# A minibinder against a nucleoside phosphorylase domain-containing protein

The target is a nucleoside phosphorylase domain-containing protein from Gammaproteobacteria.

Target sequence: MKKLGIIAALPAEAKCLQSKKINFLKPFEIEKNIFLCISGIGYQSSLHAAKELIKLNVNGLISWGVAGGICKSINSGDLILAKAVTNQEKSYKTSNKWHRKIENHFHNSLCKILSGDIVSTKKICATSIEKTKLFKETGALAIDMESFAMAEIAKTNNLDFIIIRAIADDANLNLPKAVIENVDNFGRLKIVKFIISCLLRPTQISKIILLAKNYKKALKSLKKISVELKKENFLYFP

Starting binder sequence: DDDDYYVDLAEFLPQLAQQEDDGNKYVIVLEFEDDDDDDGKEVVIVIYVNPNGRYDLFARFYDDDDDR

All structures and binding effects described here are computed predictions that experiments would have to confirm.

## The binder's helix

Round 1 introduces p.Gln18Asp into the starting binder, and the mutant looks like an improvement in predicted binding. Gln18, on the binder's helix, only grazes target Lys216, whereas Asp18 forms a salt bridge with it. Binder Asp21 also pairs with target Lys213. Negative charge seems to suit this basic patch, and the mutant becomes the template, the best design so far, on which further mutations are made.

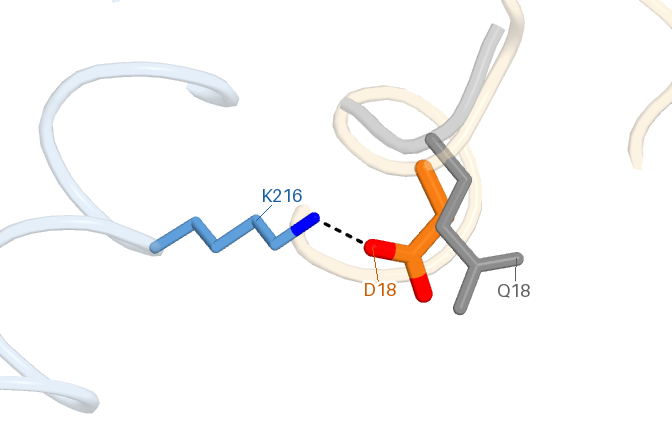
Binder p.Gln18Asp beside target Lys216, with the old side chain gray, the new one orange and target residues blue. The close-ups each come from a single predicted structure, whose polar contacts are dashed; the description keeps to bonds found in a majority of the models.

In round 2, p.Ala17Ser in the same helix is predicted to disfavor binding. Both side chains rest against target Ala212, Lys213 and Lys216, while contacts elsewhere are reshuffled. The local partners do not explain the loss, although serine is less suited to helices and its hydroxyl may be costly to bury. Ala17 stays.

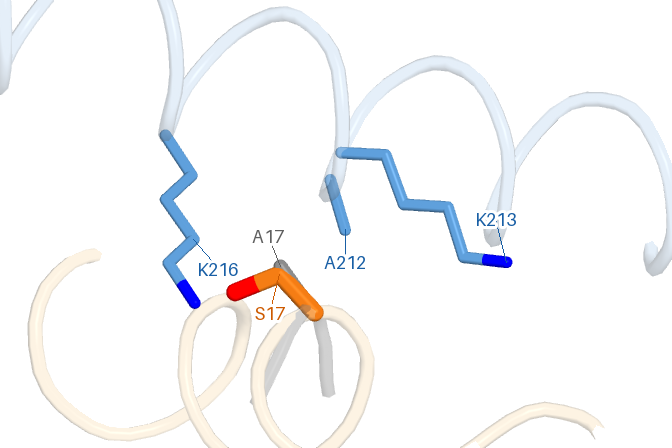
Binder p.Ala17Ser with target Ala212, Lys213 and Lys216.

## The sheet and the loops

With p.Leu57Met in round 3, the modelled association seems to hold. Leu57, on the binder's fourth strand, packs against target Ile195, Cys198 and Ile205. Methionine keeps these partners and adds Phe194. Elsewhere, binder Glu33 gains a salt bridge to target Arg188, while binder Phe61 loses target Ile195. A flexible hydrophobic chain appears acceptable here but brings no net benefit, so the template is unchanged.

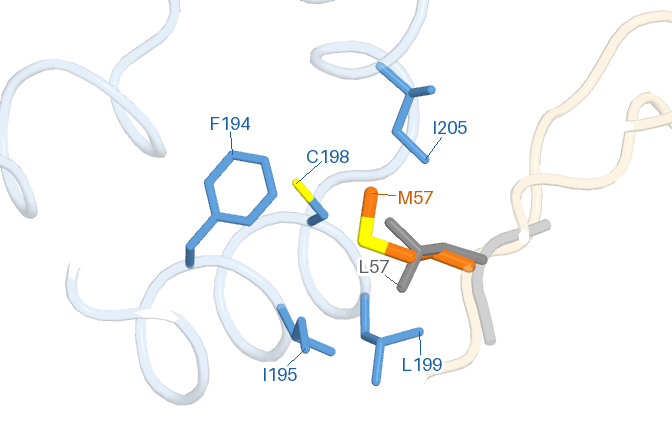
Binder p.Leu57Met with target Phe194, Ile195, Cys198, Leu199 and Ile205.

Round 4 tests p.Glu33Arg, which looks like a large step backward in predicted binding. In the template, this binder loop residue makes only glancing contact with target Arg188. The mutant cannot be placed on the target with confidence, so no new contacts can be assigned. Repulsion between the arginines is a plausible cause, and the mutation is dropped.

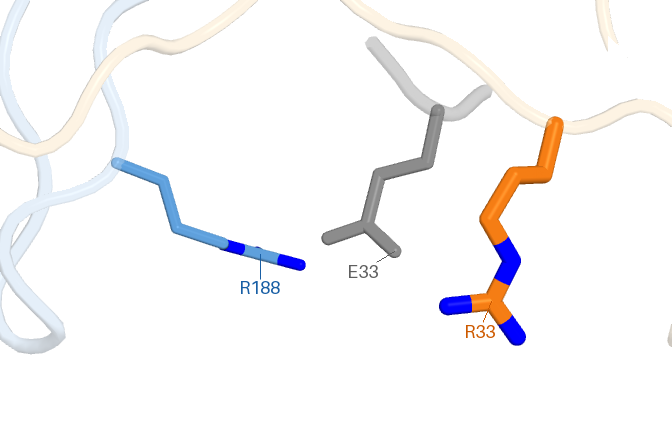
Binder p.Glu33Arg near target Arg188, with the mutant laid onto the template's pose.

In round 5, p.Glu33Asp is computed to disfavor binding. Aspartate keeps the negative charge but is a methylene shorter, and the faint contact with target Arg188 gives way to no consistent contact at all. Reach seems to matter at this position, and the template keeps Glu33.

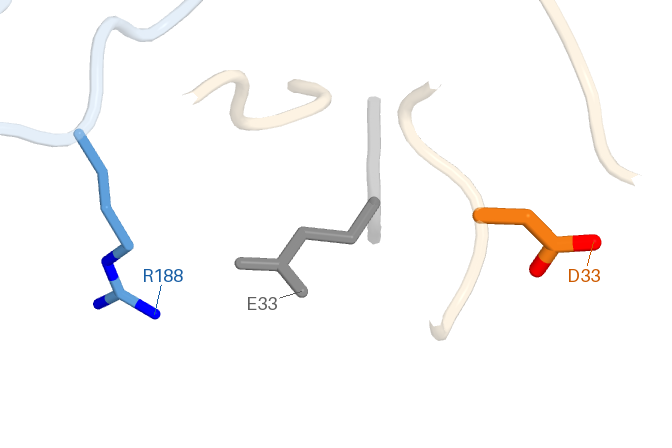
Binder p.Glu33Asp near target Arg188.

With p.Asp21Asn in round 6, the predicted association deteriorates. Asp21, in the loop after the binder's helix, forms a salt bridge with target Lys213 in this template. Asparagine is similar in size but uncharged, and it finds no lasting partner. Breaking an established ion pair probably accounts for the cost, and Asp21 is retained.

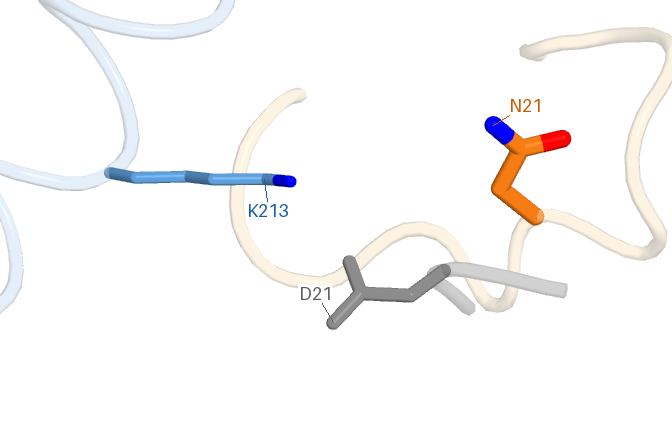
Binder p.Asp21Asn near target Lys213.

## The target segment from Val179 to Lys193

Round 7 brings p.Asp4Asn, and in the prediction the mutant looks like a wash. Asp4, near the binder's N-terminus, packs against target Lys190 and Val192 and hydrogen-bonds to the backbone of Ile191, Val192 and Lys193. Asn4 keeps only the packing on Lys190. Either those hydrogen bonds are worth little, or a salt bridge that appears between binder Glu33 and target Arg188 compensates. The template stands.

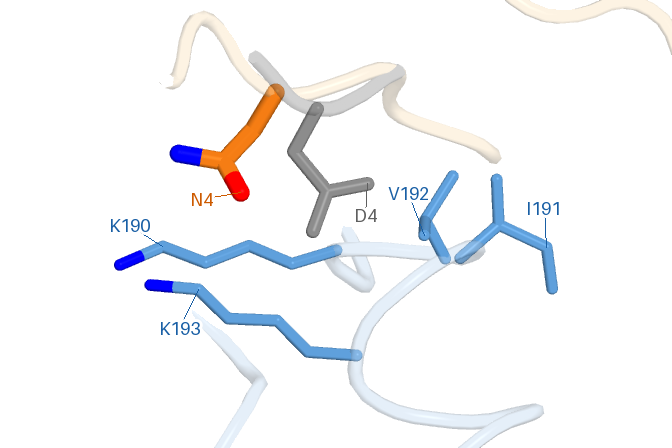
Binder p.Asp4Asn with target Lys190, Ile191, Val192 and Lys193.

In round 8, p.Leu9Met at the start of the binder's helix is expected to weaken binding. Leu9 packs against target Val179 and Val183 and makes a main-chain hydrogen bond with Gly187. Methionine preserves all of this and adds packing on Gly187 and Leu189, but binder Asp21 loses its salt bridge to target Lys213. That loss, or the cost of ordering a more flexible side chain, may outweigh the added contact. Leu9 stays.

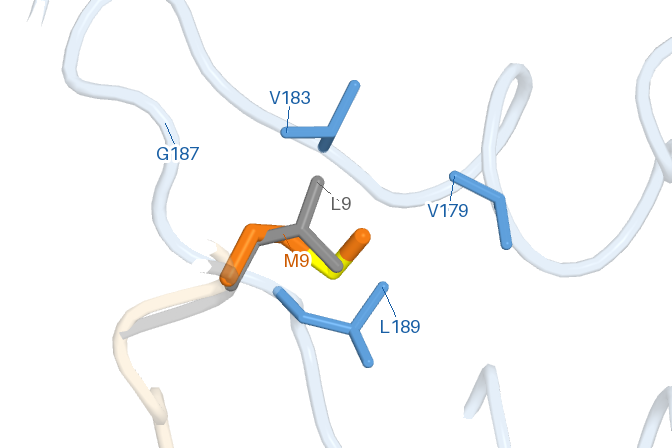
Binder p.Leu9Met with target Val179, Val183, Gly187 and Leu189.

With p.Glu33Tyr in round 9, the modelled association improves. Where glutamate merely brushes target Arg188, tyrosine packs against it. An aromatic ring offers a broad face to arginine's aliphatic stem and flat guanidinium group, possibly with a cation–π contribution. Together with the arginine and aspartate results, this suggests that the site needs reach without positive charge. The mutant becomes the template.

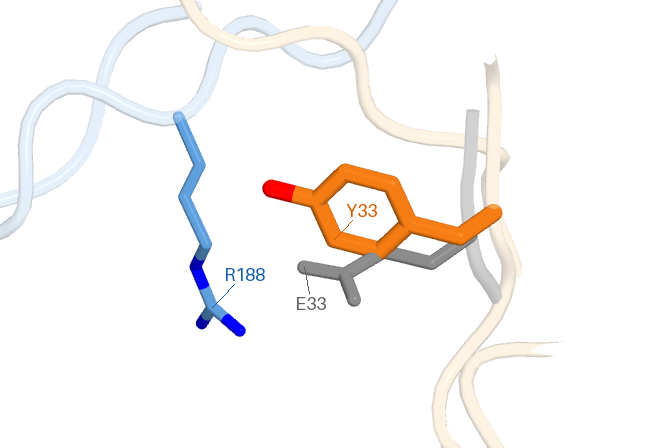
Binder p.Glu33Tyr with target Arg188.

Round 10 repeats p.Asp4Asn on the new template, and predicted binding is again about even. Asp4 packs against target Lys190 and Val192 and bonds to the backbone of Val192 and Lys193, while Asn4 scarcely meets Lys190. The salt bridge from binder Asp21 to target Lys213 also lapses. With no compensating contact this time, the hydrogen bonds of Asp4 look dispensable. The mutation is not kept.

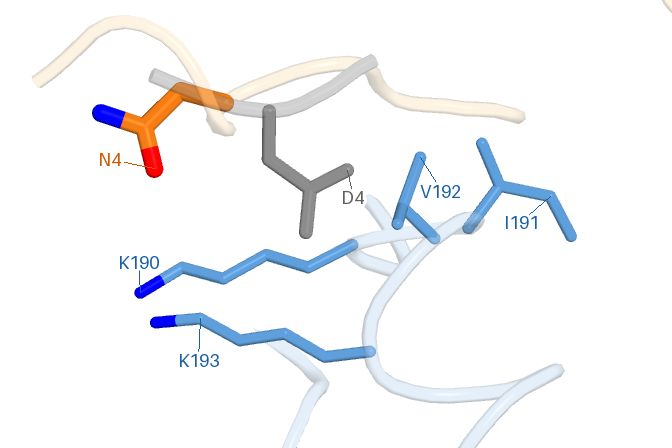
Binder p.Asp4Asn on the Tyr33 template, with target Lys190, Ile191, Val192 and Lys193.

## Nonpolar surfaces of the helix and sheet

In round 11, p.Pro14Leu is predicted to favor binding. Pro14, within the binder's helix, packs only against target Tyr215, and leucine extends this contact to Lys216 and Leu219. Leucine probably covers more nonpolar surface, and it restores a backbone NH that may steady the helix.

Other contacts shift as well. Binder Asp4 gains salt bridges to target Lys190 and Lys193, and binder Leu9 gains packing on target Val183. Binder Ala10, Phe12 and Ala17 lose target Ala212, Leu189 and Lys213, respectively. Leu14 joins Asp18 and Tyr33 in the template.

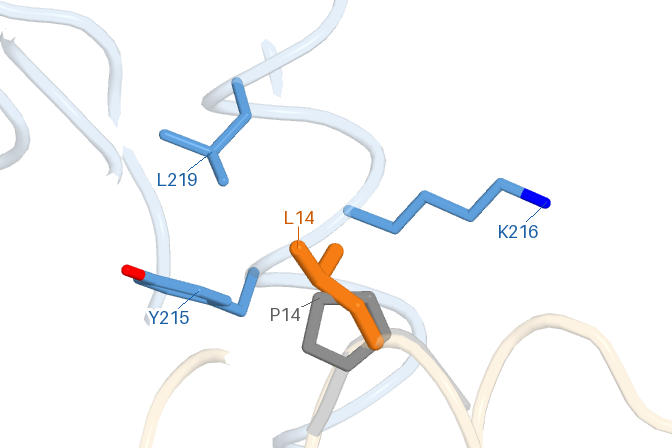
Binder p.Pro14Leu with target Tyr215, Lys216 and Leu219.

With p.Ile47Phe in round 12, the computed association seems to hold. Ile47, on the binder's third strand, packs against target Ile205, and the larger phenylalanine also reaches Phe194. Binder Leu57 picks up target Leu199, while the salt bridges of binder Asp4 disappear. There appears to be room for a ring but no net reward, so Ile47 remains.

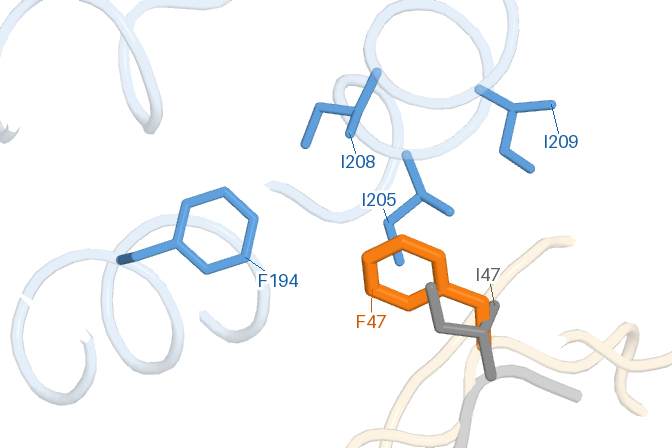
Binder p.Ile47Phe with target Phe194, Ile205, Ile208 and Ile209.

Round 13 tries p.Leu57Tyr, which looks like a step backward in modelled binding. Leucine packs against target Ile195, Cys198 and Ile205. Tyrosine packs against Cys198, Leu199 and Ile205 and hydrogen-bonds to the backbone of Ile195 and Leu199. Binder Ile45 loses target Ile191, and binder Asp4 trades its salt bridges for backbone bonds and packing. Since methionine is tolerated at position 57, a rigid ring with a polar tip may fit this hydrophobic patch poorly. The template keeps leucine.

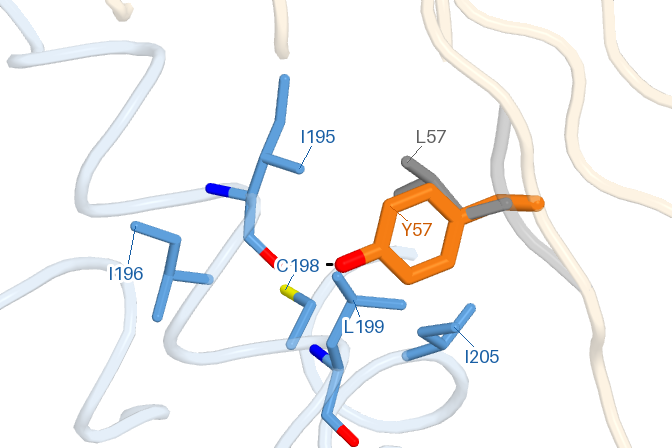
Binder p.Leu57Tyr with target Ile195, Ile196, Cys198, Leu199 and Ile205.

## The loop facing Lys213

In round 14, p.Asp21Thr has a neutral influence on predicted binding. Binder Asp21 now lies at the very edge of contact with target Lys213, and threonine makes no persistent contact. Binder Asp4 again exchanges its salt bridges for backbone bonds and packing. Unlike in round 6, position 21 has no formed ion pair to lose, which may explain the tolerance. The template is unchanged.

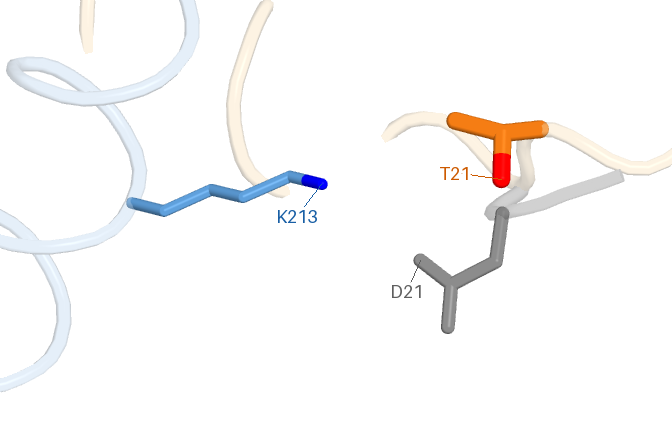
Binder p.Asp21Thr near target Lys213.

With p.Asp21Glu in round 15, the predicted association stays about level. The longer glutamate turns the marginal contact with target Lys213 into a salt bridge, but binder Leu57 loses its packing on target Ile205. The changes may cancel, or the ion pair may add little in this template. Asp21 is kept.

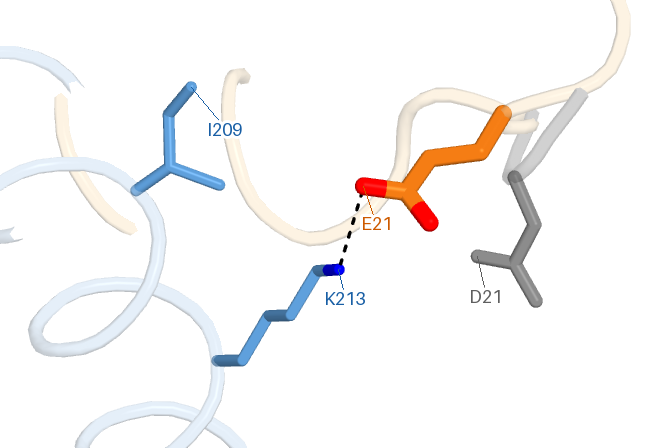
Binder p.Asp21Glu with target Ile209 and Lys213.

## The interface as a whole

The best design is the template from round 11, carrying p.Pro14Leu, p.Gln18Asp and p.Glu33Tyr. It is predicted to bind far better than the starting design, with a confidently modelled interface.

Final binder sequence: DDDDYYVDLAEFLLQLADQEDDGNKYVIVLEFYDDDDDDGKEVVIVIYVNPNGRYDLFARFYDDDDDR

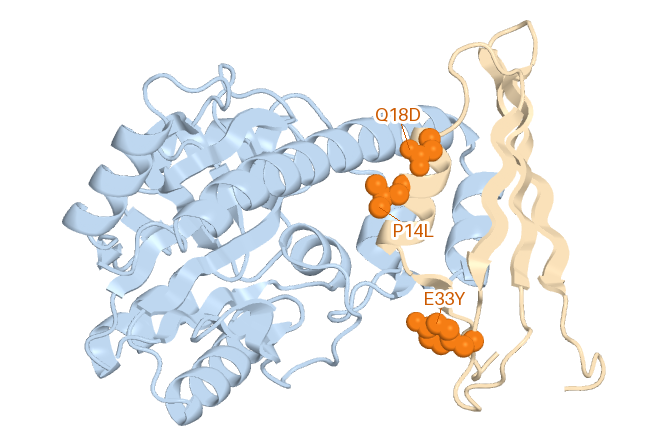
The final complex, with the target pale blue, the binder pale orange and the side chains that differ from the start as orange spheres.

The predictions favor a broad hydrophobic interface, aligned by main-chain hydrogen bonds from binder Tyr5, Val7 and Leu9 to target Ile191, Leu189 and Gly187. On the binder's helix, Leu9 covers target Val179, Val183 and Leu189, while Phe12, Leu13 and Leu16 together cover Phe194, Ile208, Ile209, Ala212 and Tyr215. From the binder's sheet, Tyr26, Ile45, Ile47, Tyr55, Leu57, Ala59 and Phe61 meet a surface that includes target Ile191, Ile195, Cys198, Ile205 and Ile209. Most of these binder residues are never varied, so their roles are inferred from the structure.

Around this core, the predictions favor leucine at binder position 14 against target Tyr215 and Leu219, aspartate at 18 opposite Lys216, and tyrosine at 33 against Arg188. They prefer alanine to serine at 17, leucine to methionine at 9, and leucine or methionine to tyrosine at 57. Positions 4 and 47 tolerate the substitutions tried, and an acid at 21 seems worth keeping where it already pairs with target Lys213. Opposite target Arg188, the models argue against a short acid and most strongly against arginine. Added contact alone is an unreliable guide, since the extra packing or polar bonds of Met9, Phe47, Tyr57 and Glu21 bring no predicted gain.